# Mutating a minibinder against a Micromonospora DUF2290 protein

The target was a DUF2290 domain-containing protein from Micromonospora, or possibly one domain of it.

Target sequence: MFSEITTLTKFLIESGLADDQNFPAITQTGSDRFIVSYPNGSFATMLRNTAYKELYEHQLRHRSYSIRMLDGALIQMSYEFVGSRIEKYRLAFLPSPDLSEFQNNPELYLEDILYADVVDKRAVTVPLRFDFDDRDGVAQGLLHPKSHLTLGQYSNCRIPAAAPITPYLFVEFILRSFYNTATAAVAADLPVHFYDIESCMTTEEANLLHIGVPLTSQRIKGHRQATRRT

Starting binder sequence: GKKVRLETPPAMSIIDDEEGGKAKIVELDTEDMSEEEFEKEIKRIEKIMKRAKKRGKRKLFFAAKYVLDLLKMQLANLRK

Predicted starting complex, target first:
Amino acid sequence: MFSEITTLTKFLIESGLADDQNFPAITQTGSDRFIVSYPNGSFATMLRNTAYKELYEHQLRHRSYSIRMLDGALIQMSYEFVGSRIEKYRLAFLPSPDLSEFQNNPELYLEDILYADVVDKRAVTVPLRFDFDDRDGVAQGLLHPKSHLTLGQYSNCRIPAAAPITPYLFVEFILRSFYNTATAAVAADLPVHFYDIESCMTTEEANLLHIGVPLTSQRIKGHRQATRRT
Amino acid sequence: GKKVRLETPPAMSIIDDEEGGKAKIVELDTEDMSEEEFEKEIKRIEKIMKRAKKRGKRKLFFAAKYVLDLLKMQLANLRK
């Protein structure tokens, strides 16, 4: 997981799609408990009833993100483990609330394909988040699936997902969805990691519109680096 | 209990910067690198970054910044 996030970050910087990052850290929080995250990954900054612009600016100011894209969008990737098993994560895409620099000055950016998707005045960006939580007592059927997608920060938007999402799947989704023109030449080069993924889809969830996850191509062995200190 | 950082990213460098701003980020084998070799590489990357800024080479500038931050982190770890 640490090396996967690092490798994806290197790819995004090298391709010119990202212009800032915060190095991931593996921190031990218990005897067999680890967090792989960006700085200041506190959920307290996701305040209730906070205007999106205020929330975005707070995250930017505190450097609470893994990657900043060329248009100011923030990518947040935070994983919590028990041994090699994902227990919880939060994967967020926080677009800049103001693309006016690119959209009002398109002539400065039109000659560079990297900006093709952000100079479009018709584009309306939406924050989104994939959450996973396998802790006992947290999942509540359709009200709170173990794995879900939330759009636009709507408090009751929890679209079931079939399995936990990897950093590769999340970044690939972002690139294909919001930077498609910019990534067309390089999408095949996006680094892939093996990851062991188990379905968490319930029968009830499977009977609704839900997010499918490609399980067979996403095997990952427990990616704790060999550590001598703990 | 207190959190413990277990791992840092590997040191990186840039090659092929002289071919019109086409930069490739490569991982360094730092097992045998001395403090002096790190300092030499840091100075080389600082020159690349300064030149990219003057020329308006956005991709090269941010690639150099990324690499420079990693080199400095690894040098700081060596000095411990």
């Amino acid at each position: 997981m640490f090396s996967e996030i690092t490798t994806l970050t290197k790819f995004l910087i090298e391709s010119g799609l990202a212009d800032d990052q915060n190095f991931p850290a593996i921190t031990q929080t218990g005897s067999d408990r680890f967090i792989v995250s960006y700085p200041n990954g506190s959920f307290a900054t996701m305040l209730r009833n906070t205007a999106y612009k205020e929330l975005y600016e707070h995250q930017l100011r505190h450097r609470s993100y893994s990657i900043r894209m060329l248009d100011g969008a923030l990518i947040q990737m935070s994983y919590e483990f028990v041994g090699s098993r994902i227990e919880k994560y939060r994967l967020a895409f926080l677009p800049s609330p103001d693309l006016s620099e690119f959209q009002n000055n398109p002539e400065l950016y039109l000659e560079d394909i990297l900006y093709a998707d952000v100079v479009d005045k018709r584009a309306v960006t939406v924050p989104l988040r994939f959450d996973f939580d396998d802790r006992d007592g947290v999942a509540q059927g359709l009200l709170h699936p173990k794995s879900h997608l939330t759009l636009g920060q709507y408090s009751n938007c929890r679209i079931p997902a079939a399995a936990p999402i990897t950093p590769y799947l999340f970044v690939e989704f972002i690139l294909r969805s919001f930077y498609n023109t910019a990534t067309a030449a390089v999408a095949a080069d996006l680094p892939v990691h093996f990851y062991d993924i188990e379905s968490c889809m319930t029968t009830e969830e499977a009977n609704l519109l839900h997010i499918g996850v490609p399980l067979t191509s996403q095997r990952i062995k427990g990616h704790r680096q060999a550590t001598r200190r703990t | 209990g207190k959190k413990v950082r277990l791992e840092t990213p590997p040191a990186m460098s840039i090659i092929d910067d002289e071919e019109g701003g086409k930069a490739k980020i490569v991982e360094l084998d730092t097992e045998d690198m001395s403090e002096e070799e790190f300092e030499k590489e840091i100075k080389r990357i600082e020159k690349i970054m300064k030149r990219a800024k003057k020329r308006g080479k956005r991709k090269l500038f941010f690639a150099a910044k990324y690499v420079l931050d990693l080199l400095k982190m690894q040098l700081a770890n060596l000095r411990k």

All structures and changes in binding were computational predictions, and none was checked by experiment.

## Design 1

The binder received lysine in place of Glu7, a loop residue that lay against target Phe2 and Ile26. Predicted binding was essentially unchanged, and the starting sequence remained the baseline. Lys7 kept those contacts and added a backbone-to-backbone hydrogen bond with target Ile26, while binder Lys59 lost touch with target Leu114. The tolerated reversal suggested that charge mattered little here.

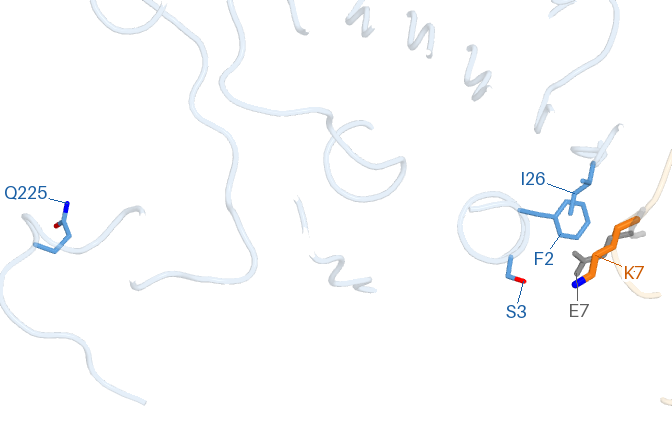
Lysine (orange) in place of binder Glu7 (gray), with target residues including Phe2 and Ile26 in blue. Here and below, any dashes link polar atoms that lie close in one sampled model; only those that persist from model to model count as bonds in the text.

## Design 2

Leucine went in place of Ile25, in the binder's second strand, where isoleucine had met target Lys10 and Glu14 through packing and hydrogen bonds from its backbone. The modelled interaction got weaker, and the mutation was dropped. Leu25 retained only the packing against Glu14. In this sequence, the differently branched side chain may have seated the strand less snugly.

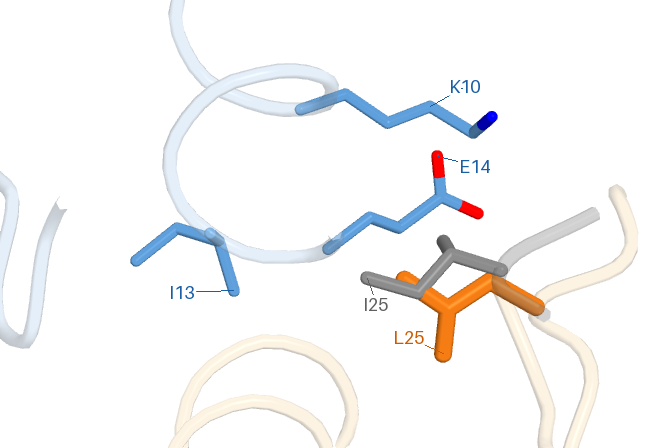
Leucine in place of binder Ile25, beside target Lys10, Ile13 and Glu14.

## Design 3

This design combined valine in place of Ala23, which grazed target Glu14 from the second strand, with leucine in place of Met73, which rested on target Phe23 from the second helix. It was predicted to bind better and became the baseline. Both new residues kept the old contacts. Leucine may have offered the aromatic ring a less flexible partner, or valine may have steadied the strand, but their effects could not be separated.

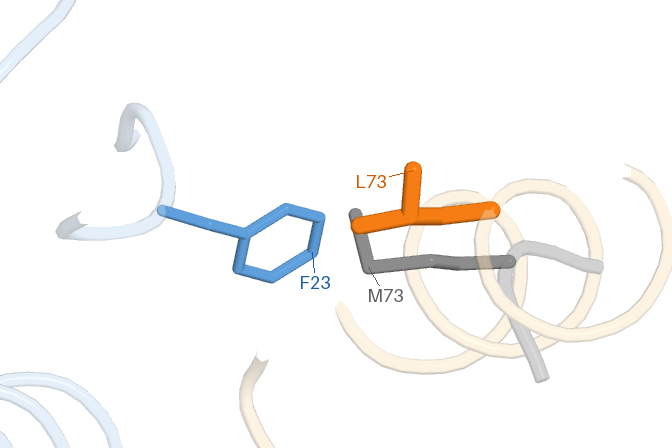
Leucine in place of binder Met73, next to target Phe23.

## Design 4

The binder took lysine in place of Glu7, tyrosine in place of Ser13 and leucine in place of Ile25. Glu7 had touched target Phe2 and Ile26, Ile25 had engaged target Lys10 and Glu14, and Ser13, in the first strand, had no lasting target contact. Together the mutations were predicted to boost binding, and all three entered the baseline.

Lys7 touched only Phe2, Tyr13 found no steady partner, and Leu25 now preserved both the packing and the backbone hydrogen bonds. Binder Asp69 gained a hydrogen bond to target Gln21, while binder Val4, Arg5 and Leu6 lost contacts with target Gln28, Ala25 and Ile26, respectively. Neither Lys7 nor Leu25 had helped alone, so the gain may have depended on Tyr13 or on the combined sequence context.

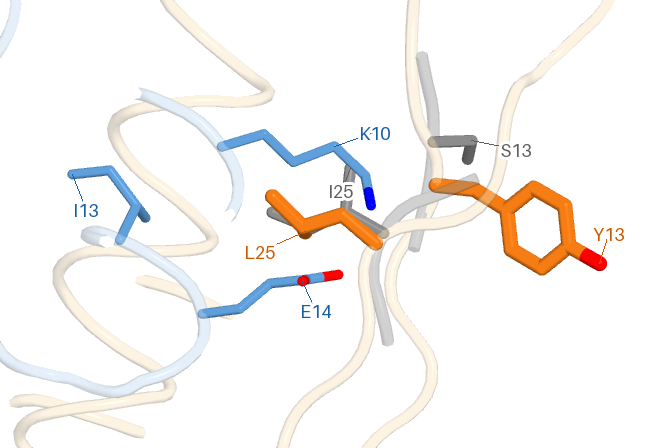
Leucine in place of binder Ile25 and tyrosine in place of Ser13, with target Lys10, Ile13 and Glu14.

## Design 5

The binder's second helix received tryptophan in place of Tyr66 and phenylalanine in place of Leu73. Tyr66 had nestled among target Lys10, Ile13, Gln21 and Phe23, and Leu73 had also leaned on Phe23. By the model, this design was far less likely to bind, and it was discarded. No reliable bound arrangement emerged. The larger side chains may have overcrowded the area around target Phe23.

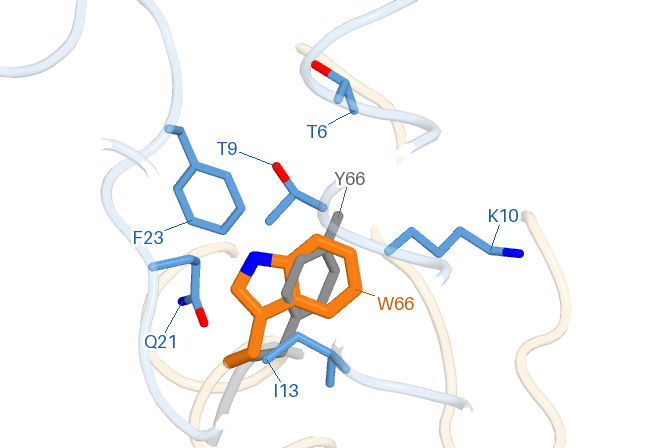
Tryptophan in place of binder Tyr66, overlaid on the baseline pose near target Lys10, Ile13, Gln21 and Phe23.

## Design 6

Aspartate was introduced in place of both Leu6 and Phe62. The binder's loop leucine had no persistent target contact, whereas its helical phenylalanine lay against target Asp19 and Leu108. Predicted binding was much weaker, so the baseline stood. The binder could not be placed with confidence. Losing an aromatic surface and putting a negative charge beside Asp19 was a plausible cause, although the loop mutation could have contributed.

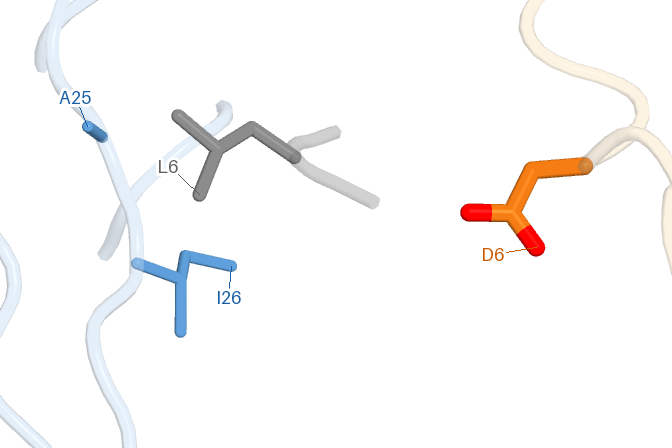
Aspartate in place of binder Leu6, overlaid on the baseline pose beside target Ala25 and Ile26.

## Design 7

The mutations were glycine in place of Val23, which brushed target Glu14, and histidine in place of Tyr66, which contacted target Lys10, Ile13, Gln21 and Phe23. The pair was predicted to diminish binding sharply and was not kept. The complex was too uncertain to assign contacts. The smaller, more polar histidine may have filled the tyrosine's site poorly, and glycine may have loosened the binder's strand.

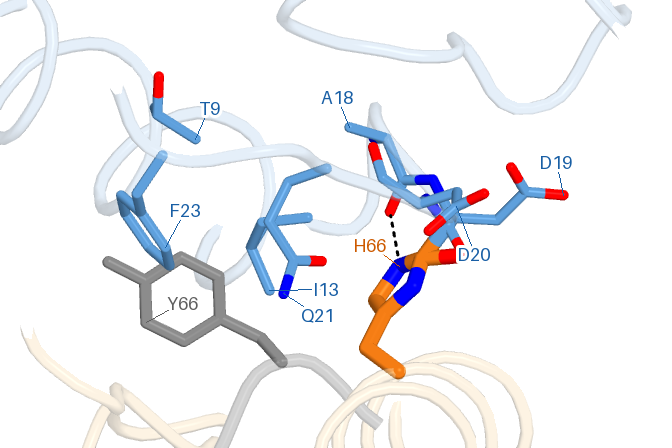
Histidine in place of binder Tyr66, with target residues including Ile13, Gln21 and Phe23.

## Design 8

Tyrosine went in place of each of binder Pro9, Lys24 and Phe61. The loop proline had sat against target Phe2, Thr6 and Phe23, the lysine had skimmed target Glu14, and the phenylalanine had touched target Leu108. The design was predicted to bind worse and was set aside.

Tyr24 and Tyr61 kept their predecessors' contacts, but Tyr9 had no stable hold on the target. Binder Leu6 picked up target Phe2, while Tyr66 lost target Lys10 and Asp69 lost its hydrogen bond to target Gln21. The missing proline contacts seemed the likeliest explanation, though this design did not isolate them.

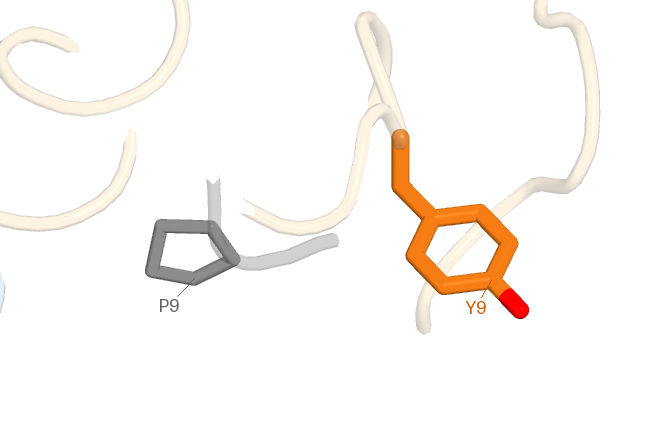
Tyrosine in place of binder Pro9, with the baseline binder overlaid on the new pose and no target residue close enough to draw.

## Design 9

This design carried tyrosine in place of Met12, leucine in place of Arg58 and phenylalanine in place of Lys59. Met12 had touched target Lys10, and Lys59 had lain along target Ser15 and Gly16. Arg58 had hydrogen-bonded to the backbone of target Gly16, formed a salt bridge with target Asp112 and contacted target Leu108 and Tyr109.

The modelled interaction got far weaker, leaving the baseline unchanged. No trustworthy pose was found. Leucine could not have reproduced the arginine's polar bonds, which may explain part of the loss, but either new aromatic ring might also have interfered.

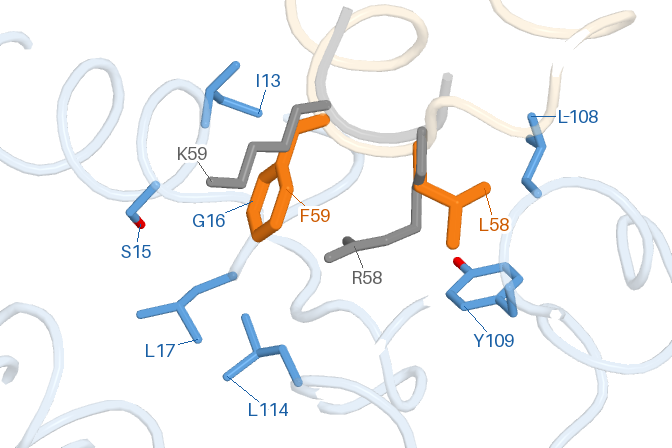
Leucine in place of binder Arg58 and phenylalanine in place of Lys59, overlaid on the baseline pose near target Ser15, Gly16, Leu108 and Tyr109.

## Design 10

The only mutation was leucine in place of Pro9, whose ring had rested on target Phe2, Thr6 and Phe23. The binder was predicted to bind far worse, and proline was retained. Leu9 made no lasting target contact, and the hydrogen bond from binder Asp69 to target Gln21 disappeared again. Taken with design 8, this suggested that hydrophobicity was not enough, and that the loop needed proline's compact shape or its constrained backbone.

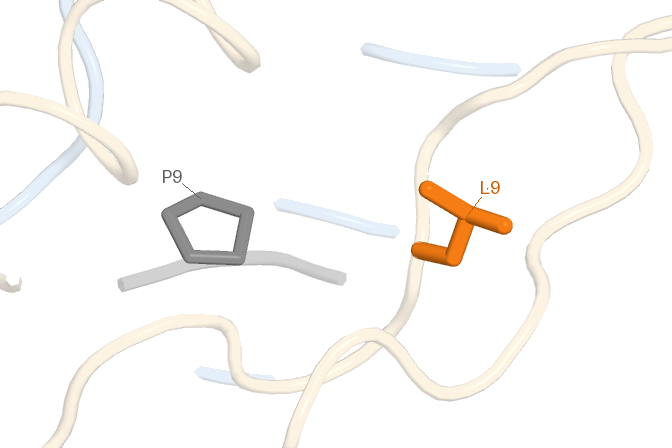
Leucine in place of binder Pro9, with the baseline binder overlaid on the new pose and no target residue within drawing range.

## Design 11

The binder's strands received serine in place of both Tyr13 and Val23, and isoleucine in place of Leu25. Tyr13 had no regular target partner, Val23 had grazed target Glu14, and Leu25 had engaged target Lys10 and Glu14. Predicted binding was much weaker, and none of the mutations was carried forward.

Ile25 kept the packing and backbone hydrogen bonds, while neither serine held a target contact. Binder residues 3 to 5 gained contacts, but Pro9 lost target Thr6, Tyr66 lost target Phe23 and Asp69 lost its bond to target Gln21. The small polar residues may have supported the strands less well, shifting the wider interface.

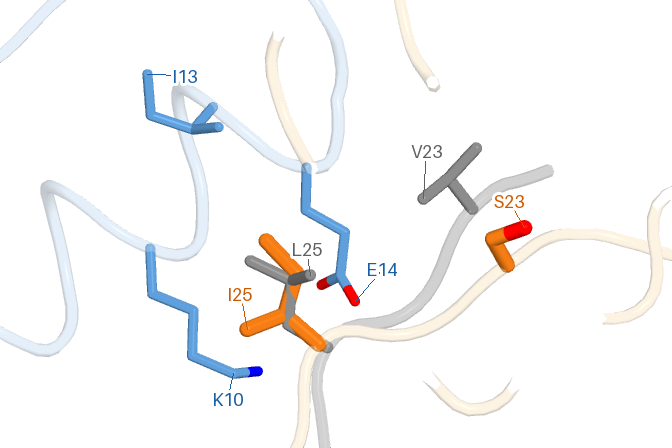
Isoleucine in place of binder Leu25 and serine in place of Val23, with target Lys10, Ile13 and Glu14.

## Design 12

Phenylalanine went in place of Met33, a binder loop residue with no sustained target contact. By the model, the design was more likely to bind, and it became the baseline. Phe33 made no steady contact either, so the interface did not explain the gain. An effect on the binder's own fold was one possibility.

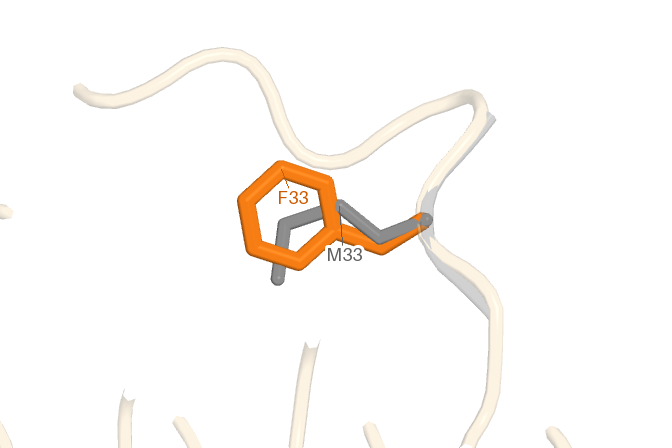
Phenylalanine in place of binder Met33, with no target residue near enough to show.

## Design 13

The binder took glycine in place of Thr8, isoleucine in place of Leu25 and lysine in place of Ala63. Thr8 and Ala63 had only glancing contact with target Phe2 and Ile13, respectively, while Leu25 had engaged target Lys10 and Glu14. These mutations were predicted to diminish binding greatly and were dropped. The model gave no dependable complex. A long, charged lysine may have fitted badly beside the hydrophobic Ile13, though a looser loop or the change at position 25 could also have mattered.

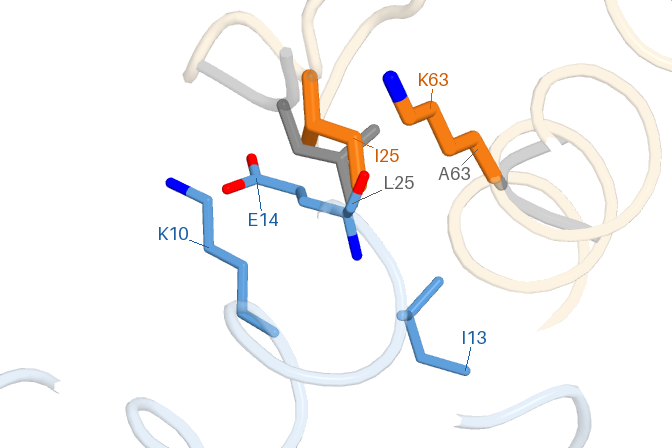
Isoleucine in place of binder Leu25 and lysine in place of Ala63, with target Lys10, Ile13 and Glu14.

## Design 14

Valine stood in place of Ala63, which had just reached target Ile13 from the binder's second helix. The modelled interaction got weaker, so alanine stayed. Val63 pressed more fully against Ile13, but hydrogen bonds were lost between binder Leu25 and target Lys10 and between binder Asp69 and target Gln21. The extra bulk probably nudged the surfaces apart, costing more than the added packing supplied.

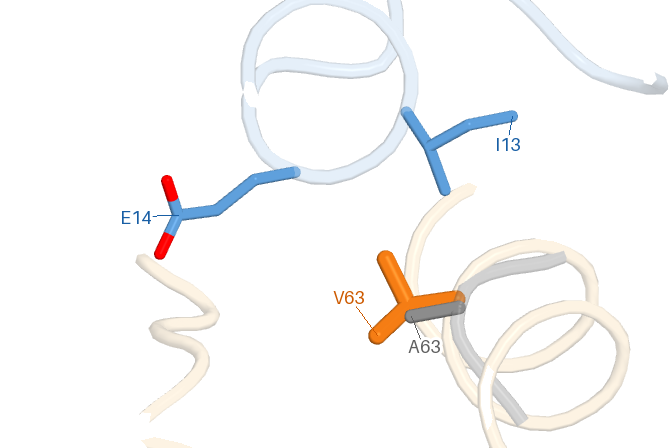
Valine in place of binder Ala63, beside target Ile13 and Glu14.

## Design 15

This design combined arginine in place of Lys7, glutamine in place of Phe62 and isoleucine in place of Ala63. Lys7 had touched target Phe2, Phe62 had rested on target Asp19, and Ala63 had brushed target Ile13. It was predicted to bind far worse, and the baseline was kept. Its placement was too uncertain to read contacts from. Crowding at position 63 would have been consistent with design 14, although removal of the Phe62 ring was also a candidate.

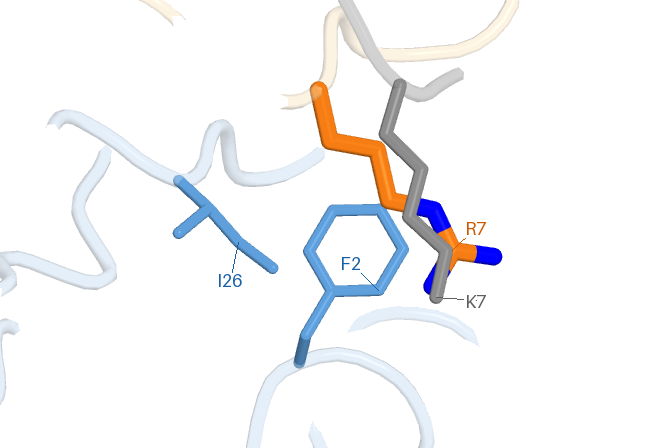
Arginine in place of binder Lys7, with target Phe2 and Ile26.

## The resulting binder

Design 12 was the best overall and was predicted to bind far better than the start. It carried Lys7, Tyr13, Val23, Leu25, Phe33 and Leu73 as its mutations, and its interface was modelled with confidence.

Final binder sequence: GKKVRLKTPPAMYIIDDEEGGKVKLVELDTEDFSEEEFEKEIKRIEKIMKRAKKRGKRKLFFAAKYVLDLLKLQLANLRK

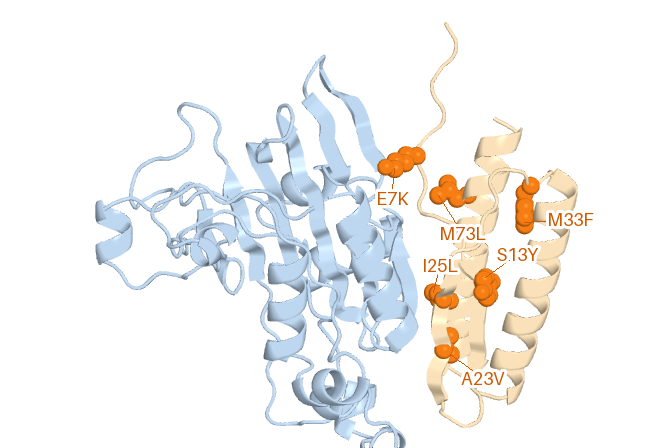
The final complex, with the target in pale blue, the binder in pale orange and the side chains that differ from the start as orange spheres.

## What this target wanted from a binder

The predictions favored closely fitted nonpolar surface around target Phe23, supplied by binder Pro9, Tyr66, Leu70 and Leu73. Proline at position 9, which also met target Phe2 and Thr6, had the most direct support. Tyr66 reached across to target Lys10, Ile13 and Gln21, and a small alanine at binder position 63 appeared to leave room for Ile13.

Around this patch, the favored binder set Met12 against target Lys10 and hydrogen-bonded the Leu25 backbone to target Lys10 and Glu14, although leucine's merit depended on context. Along the helix, Arg58 bonded to target Gly16 and Tyr115, the Phe62 ring lay on target Asp19, and Lys65 formed a salt bridge with target Asp20. Binder Asp69 made a hydrogen bond to target Gln21 that several lower-ranked designs lost. Away from the interface, phenylalanine was preferred to methionine at position 33.

The predictions argued against replacing Pro9 or enlarging Ala63. On the less direct evidence of combined mutations, they also disfavored other rings at position 66, a bulkier residue at 73, polar replacements for Phe62, hydrophobic replacements for Arg58 and Lys59, and glycine or serine at binder position 23.